The surface in question lies on the ribosomal silencing factor RsfS from Veillonellaceae and takes in part of a β-sheet, with the helices and loops around it. The binder is a nanobody, and each trial makes one or more mutations in the incumbent, the best design so far. All structures and binding effects here are inferred by computation, not observed.

Target sequence: MNEMKEVYRIAVQAAYAKKGYDIAVLDMRSTSLMADNFVIVSARNAKQAQAIADNIDEFLKKDGYLVRHKEGYAGGSWILLDAGETVVHIFTEAEREYYGLENVWADVERIPFDGEQYE

Starting nanobody: QVQLVETGGGLVQPGGSLKLSCAASGSISSFIMMGWYRQAPGKQRELVATMFDEVLLQSEDSVKGRFTISRDNAKNTVYLQMNSLKPEDTAVYYCNAVPRRDLSVEYWGQGTQVTVSS

In silico complex, binder last:
């Protein structure tokens, strides 16, 4: 069996394992950003956001993928992980509210993913 | 560095329209977040509309359906189309931007006055 997985599925798995919520995968292939998709994750606070980011990094490494660049990790309110074809954005609730992001997902094409439970 | 310059404000009658522009100039050419805020006299600044990354668009409920944010990628410019203006929309409108490569930094424009009066 081919064990290659789509990067966004790995990121979603890792985010759920650290209790990330309101997770969405956005299809970005028709944009100028070069990424295939964004994975959007909510966290309750900066420490959880950092824990989610750490877990995503670890899960990706286990499957042979690399986070090439991180932004915002030290502050934890908005963390960006650049994994090449997938870019992960982790927002605290406060940061999401500050930028008014509650409705942003309504107008963006989503890539479906399973709501899998990860152990 | 970056300078954000807003244009397009002015005086308009209720029911009228205005289009605001915010042009970014300087050494940074990629922004993960661009948005419009407004501040009426004696009130706190409030979010009007935001563009998360180059393709995600949102507006605040109080202006939803009346205001539309858009972008011209070639000119590194974001716009706010304002229709069906009401006296309650009177405020200074500010552009805000966050660089893709430094999420800890916000740039703000100097603002443009919008006045809606009969």
């Amino acid at each position: 069996m081919n064990e290659m997985k789509e990067v966004y599925r790995i990121a979603v798995q890792a985010a759920y394992a650290k209790k990330g919520y309101d997770i969405a995968v956005l299809d970005m292939r028709s944009t100028s950003l070069m990424a295939d998709n964004f994975v959007i994750v909510s966290a309750r606070n900066a420490k959880q956001a950092q824990a989610i980011a750490d877990n995503i990094d670890e899960f990706l490494k286990k499957d042979g993928y690399l986070v090439r660049h991180k932004e915002g990790y030290a502050g934890g309110s908005w963390i960006l992980l650049d994994a090449g074809e997938t870019v992960v954005h982790i927002f605290t609730e406060a940061e999401r509210e500050y930028y008014g992001l509650e409705n942003v997902w309504a107008d963006v094409e989503r890539i479906p993913f399973d709501g899998e439970q990860y152990e | 560095q970056v300078q954000l310059v807003e244009t397009g404000g002015g005086l308009v009658q209720p029911g009228g329209s205005l289009k605001l522009s915010c042009a970014a100039s300087g050494s940074i050419s990629s922004f993960i977040m661009m948005g419009w805020y407004r501040q009426a006299p004696g009130k706190q600044r409030e979010l009007v509309a935001t563009m998360f990354d180059e393709v995600l668009l949102q507006s605040e409920d109080s202006v939803k359906g009346r205001f539309t944010i858009s972008r011209d990628n070639a000119k590194n410019t974001v716009y706010l189309q304002m229709n069906s203006l009401k006296p309650e929309d009177t405020a200074v409108y500010y552009c805000n931007a966050v660089p893709r490569r430094d999420l800890s930094v916000e740039y703000w424009g100097q603002g443009t006055q919008v006045t809606v009066s009969s």

Numbering runs sequentially along each chain rather than following an antibody scheme. The starting nanobody cannot be placed on the target with confidence.

In trial 1, with V98G and L103N, affinity for the target will probably decrease. Both mutations remove hydrophobic bulk from CDR3. Neither design has a reliable pose, so the loss cannot be traced to any contact, and the starting design stays.

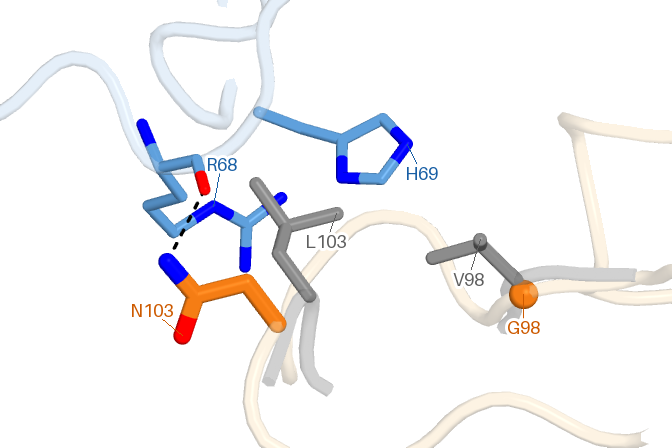
V98G and L103N near target R68 and H69, with old side chains in gray, new ones in orange and target residues in blue. Throughout, dashed lines are the polar contacts of just the one model drawn; a bond that most other predictions lack is treated as absent in the text.

In trial 2, the D53G variant's predicted grip on the target is looser than before. Glycine removes a charge from CDR2 and frees its backbone, but with the placement still uncertain, the cause is unknown. The mutation is dropped.

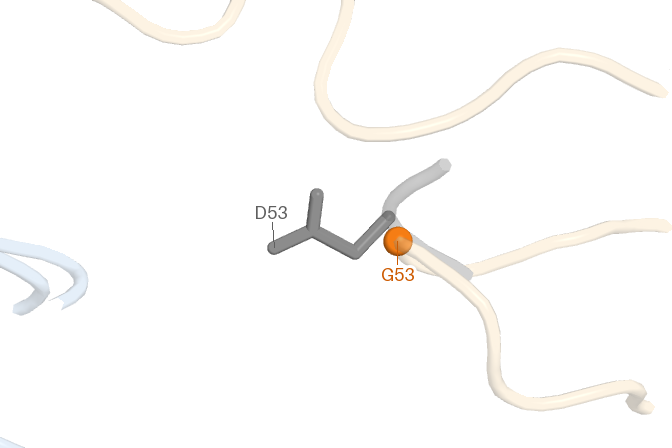
D53G, with no target residue close enough to be drawn.

Per the model, trial 3's combination of E54M, Q58L, V98L and L103Y probably lowers affinity. CDR2 becomes greasier and CDR3 bulkier, yet no dependable binding mode emerges. None of the four is kept.

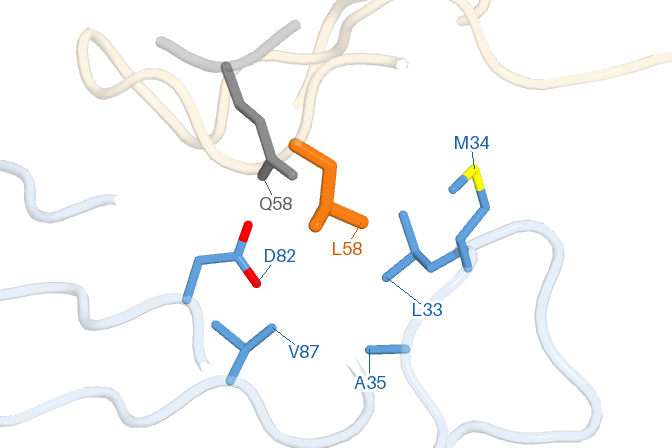
Q58L beside target L33, M34, A35, D82 and V87.

Trial 4 examines L103Y alone. Predicted binding is diminished by it. An aromatic ring at this CDR3 position seems unhelpful in itself, though the comparison is between two uncertain poses. Leucine stays.

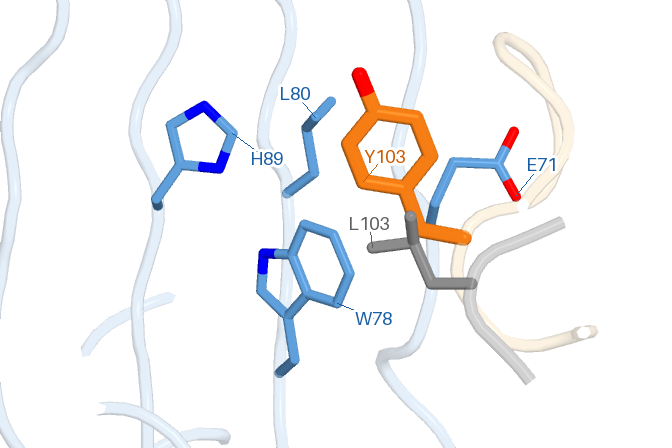
L103Y with target E71, W78, L80 and H89.

In trial 5, with I32P and V55M, affinity will probably fall. Proline constrains the CDR1 backbone and methionine lengthens a CDR2 side chain, but there is no trustworthy interface to show which matters. The starting design remains the incumbent.

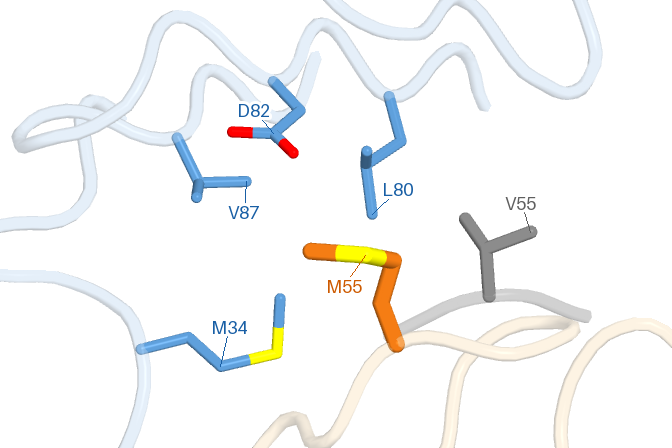
V55M near target M34, L80, D82 and V87.

In trial 6, the variant carrying F52I, L56A, R101E and E106K has a tighter predicted grip than before. The nanobody now settles into a definite pose. In CDR3, K106 forms a salt bridge with target E95 and lies against target Y98 and Y99, while E101 makes no consistent contact. In CDR2, I52 grazes target W78, H89, L101 and W105, and A56 brushes target T31.

Lysine plausibly suits its site, offering a hydrocarbon stem to the rings and a positive tip to an acid that the old glutamate would repel. No mutation is isolated, however, and all four enter the incumbent together.

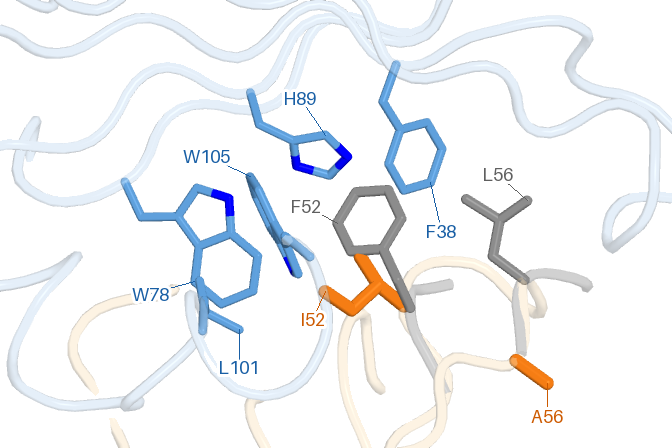
F52I and L56A with target F38, W78, H89, L101 and W105.

Per the model, trial 7's Q58I and S104D probably boost affinity. In CDR2, I58 only skims target V104, as the glutamine did. In CDR3, S104 lightly touched target S77 and E95, and the aspartate now sits close to the like-charged E95. These contacts do not explain the gain, although a new backbone hydrogen bond from framework E60 to target D107 may contribute. Both mutations are carried forward.

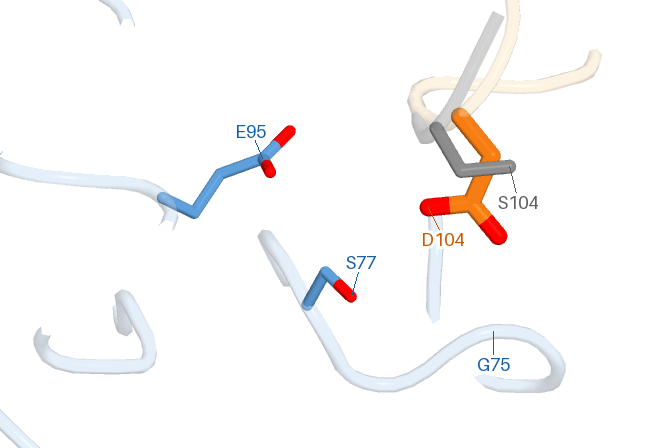
S104D beside target G75, S77 and E95.

Trial 8 examines L57I, S59V, L103I and D104E. Predicted binding is greatly diminished by them, and the pose becomes unreliable. In the incumbent, L57 of CDR2 rests on target V104 and W105, and L103 of CDR3 on target E71, G72 and W78. Isoleucine branches closer to the backbone and may fit these sites less well. But S59, at the fringe of target N103 and V104, and D104, near target E95, change too, so the blame cannot be assigned. The set is discarded.

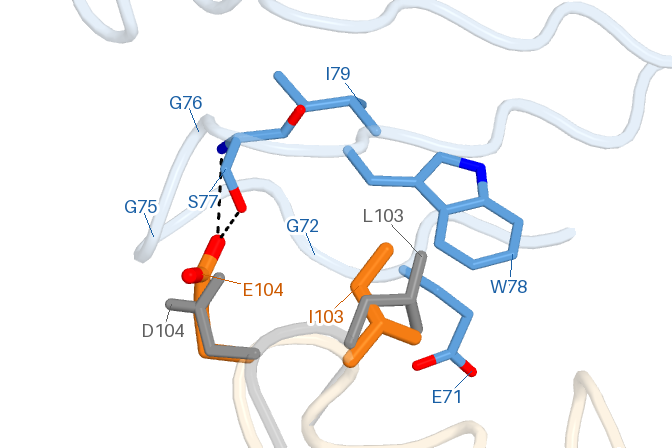
L103I and D104E with target E71, G72 and the stretch from G75 to I79.

In trial 9, with V55F and L57T, affinity will probably drop sharply. Binder V55 nestles among target M28, T31, S32 and F38, whereas phenylalanine lies against target M34 instead. The smaller, more polar T57 gives up target V104 and W105 and merely brushes target T31.

Binder I52 and I58 take up some of the vacated surface, but framework L47 loses target L101 and E60 loses target D107. The pair seems to disturb the fit well beyond CDR2, and is not kept.

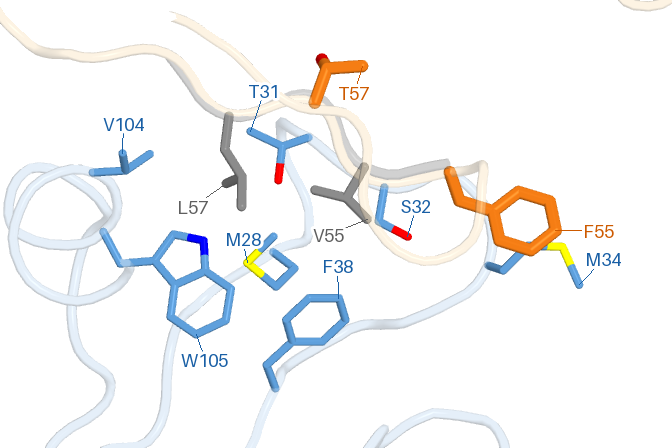
V55F and L57T among target M28, T31, S32, M34, F38, V104 and W105.

In trial 10, the variant with D53Q, V55Y, L57D and L103Y has a far looser predicted grip. It can no longer be placed reliably. Binder D53 had only slight contact with target V87, but the other mutations replace well-seated aliphatic side chains. A charge facing target V104 and W105 is probably costly, and the tyrosines may be too bulky. The incumbent stands.

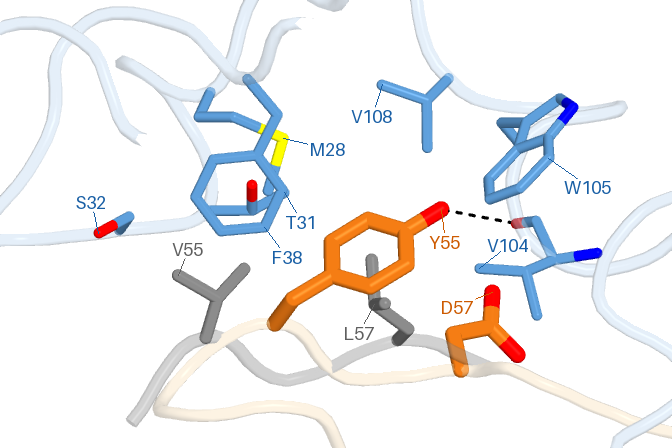
V55Y and L57D with target M28, T31, S32, F38, V104, W105 and V108.

Per the model, I32T in trial 11 probably boosts affinity. The CDR1 isoleucine lay against target W78 and L80. Threonine lets go of L80, keeps W78 and adds a hydrogen bond to target E71. Its methyl and hydroxyl groups seem well matched to a spot where a ring adjoins an acid.

Binder I52 also settles more firmly on target W78 and H89. The gain comes even though binder V55 loses target T31 and S32, and binder D53 approaches the like-charged target E71. T32 joins the incumbent.

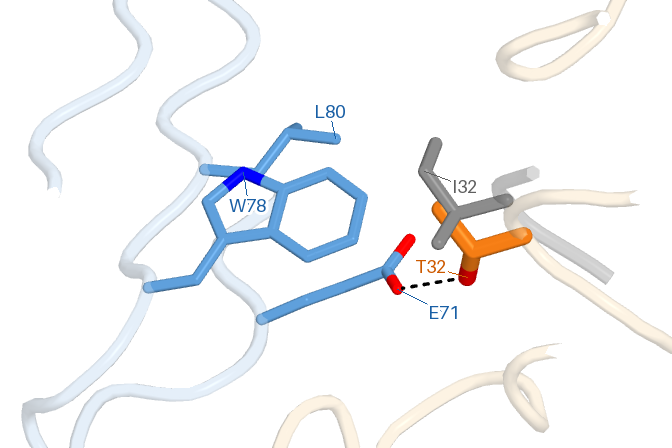
I32T with target E71, W78 and L80.

Trial 12 examines E54D. Predicted binding is essentially unaffected by it. The CDR2 glutamate hydrogen-bonds to target S32 and leans on target M34. The shorter aspartate keeps that bond, trades M34 for closer contact with S32, and bonds to the backbone of target L33. Binder D53 also ends up clear of target E71. The changes appear to cancel, and E54 is retained.

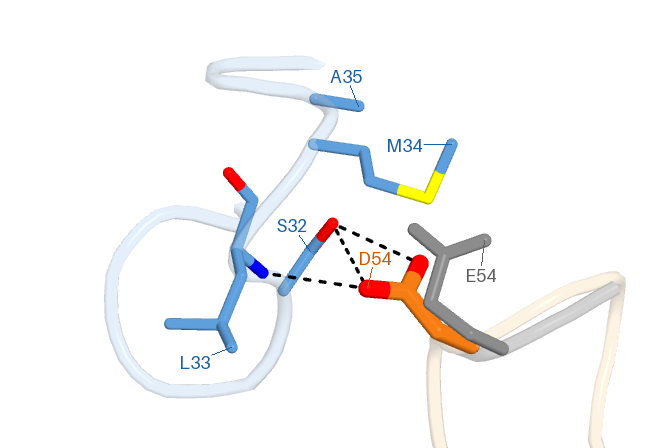
E54D beside target S32, L33, M34 and A35.

In trial 13, with D102T, affinity will probably stay put. Neither side chain at this CDR3 position holds a lasting contact, which may explain the tolerance. Nearby, binder R100 comes to rest against target E71, while binder E101 gains a backbone-to-backbone hydrogen bond with target G72 and no longer has its charge near E71. This brings no clear benefit, so D102 stays.

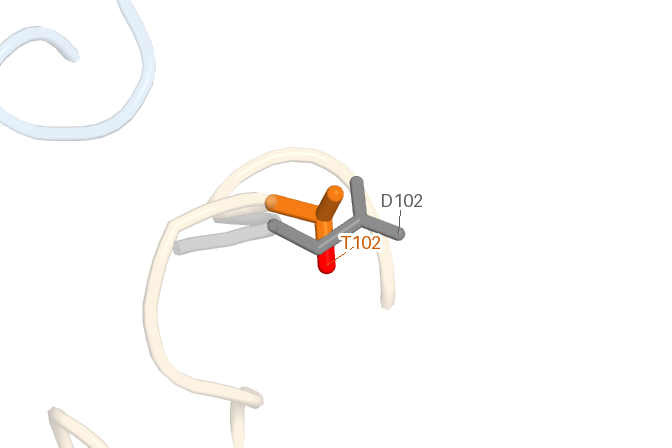
D102T, with no target residue near enough to appear.

In trial 14, the variant with T32S, I52T, R100M and K106I has a much looser predicted grip. No reliable pose survives. The mutations remove the salt bridges from CDR3's R100 to target E71 and from K106 to target E95. They also trim hydrophobic surface from binder positions 32 and 52, both of which touch target W78. Any of these losses could matter, and all four mutations are dropped.

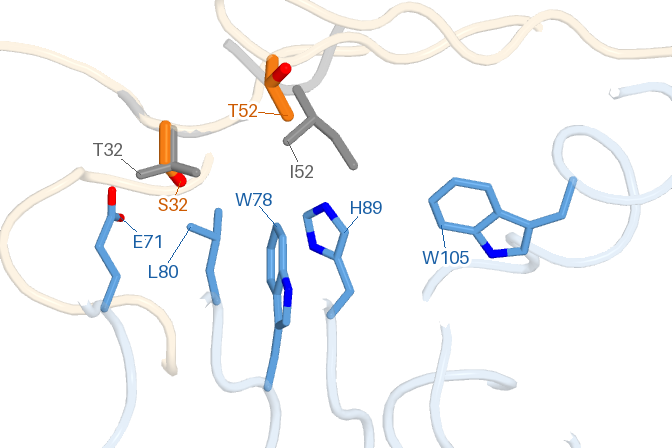
I52T and T32S with target E71, W78, L80, H89 and W105.

Per the model, trial 15's I52W and K106N probably lower affinity a great deal. Tryptophan keeps target W78 and H89 and also reaches target F38, F91 and W105. Asparagine hydrogen-bonds to target Y98 and Y99 but gives up the salt bridge with target E95.

Elsewhere, binder K64 pairs with target D107, but T32 loses its bond to target E71 and L47 leaves target L101. The big ring may displace its neighbors, or the lysine may be missed. Wider contact is no guarantee of a better design, and the incumbent is unchanged.

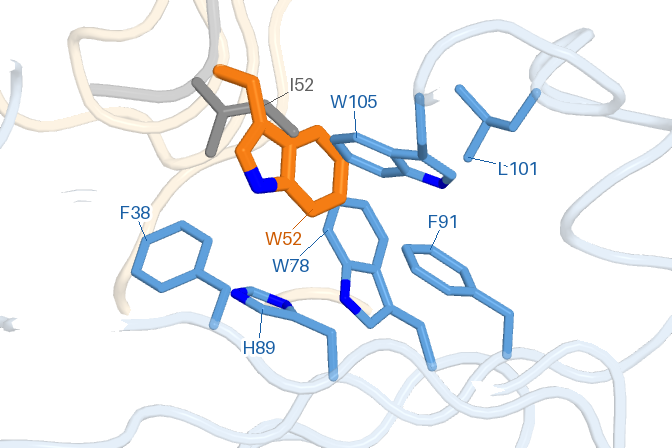
I52W among target F38, W78, H89, F91, L101 and W105.

Trial 16 examines V55L, L57G, I58V and L103F. Predicted binding is strongly diminished by them. The pose shifts, and binder position 55 moves from target F38 to M28, W105 and V108. G57 has no side chain to cover target V104 and W105, and V58 only grazes target N103.

F103 keeps target E71 and W78, adds a backbone hydrogen bond to E71 and exchanges target G72 for L80. Binder T32 loses its bond to E71, and framework Y37 slips from target Y99 to the backbone of Y98. Losing L57 may help unseat the nanobody, though this is not tested alone. Nothing is carried forward.

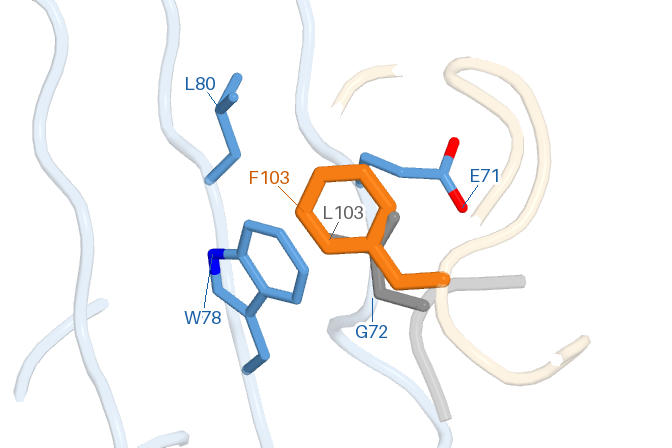
L103F with target E71, G72, W78 and L80.

In trial 17, with M33Y and K106E, affinity will probably fall steeply. The binding mode becomes uncertain. The flexible M33 of CDR1 fits against target W78 and Y99, where a rigid ring may lack room, and E106 would turn the attraction to target E95 into repulsion. Neither mutation is kept.

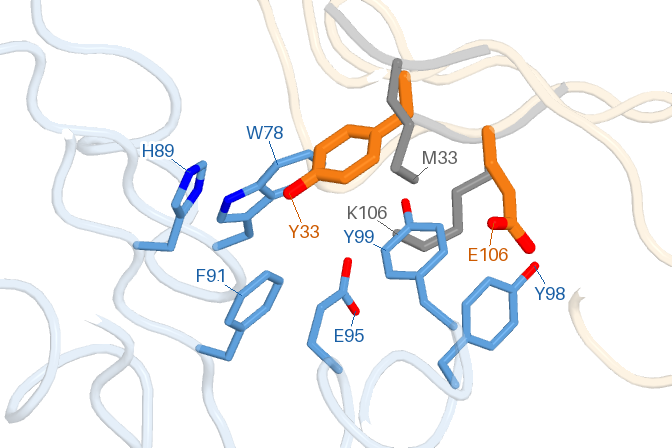
K106E and M33Y with target W78, H89, F91, E95, Y98 and Y99.

The best design overall is that of trial 11, carrying I32T, F52I, L56A, Q58I, R101E, S104D and E106K. It is predicted to bind far better than the start, with moderate confidence in its modelled interface.

Final nanobody: QVQLVETGGGLVQPGGSLKLSCAASGSISSFTMMGWYRQAPGKQRELVATMIDEVALISEDSVKGRFTISRDNAKNTVYLQMNSLKPEDTAVYYCNAVPREDLDVKYWGQGTQVTVSS

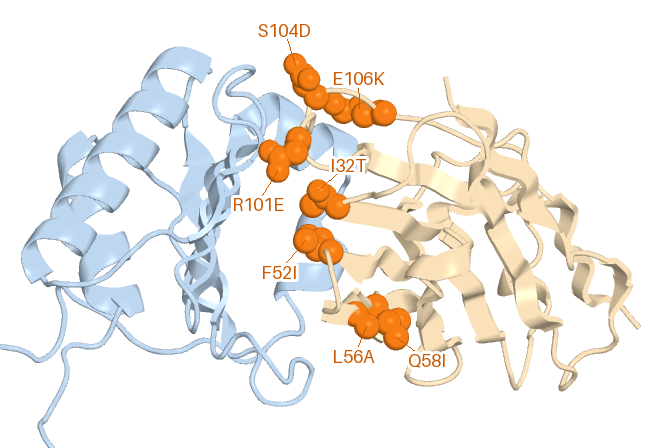
The whole final complex, with the target in pale blue, the binder in pale orange and the side chains that differ from the start as orange spheres.

The predictions favor a binder that covers this target's aromatic residues with medium-sized, mostly aliphatic side chains. Binder T32, M33, I52, V98 and L103 surround target W78, while V55 meets target F38 and L57 covers target V104 and W105. The framework takes part too, with Y37 on target Y99, W108 on target Y98, L47 on target L101 and V104, and E60 on target D107.

They also favor polar partners for the target's acids: a small hydroxyl-bearing residue at binder position 32 and arginine at 100 for target E71, and lysine at 106 for target E95. Only the threonine's benefit is shown in isolation. Binder position 54 accepts either acid, and 102 tolerates threonine.

The changes to avoid, on these predictions, are aromatic rings at binder positions 33, 52, 55 and 103, replacement of L57, and loss of the positive charge at 106. Most of these warnings rest on combined mutations, so they mark risks more than individual causes.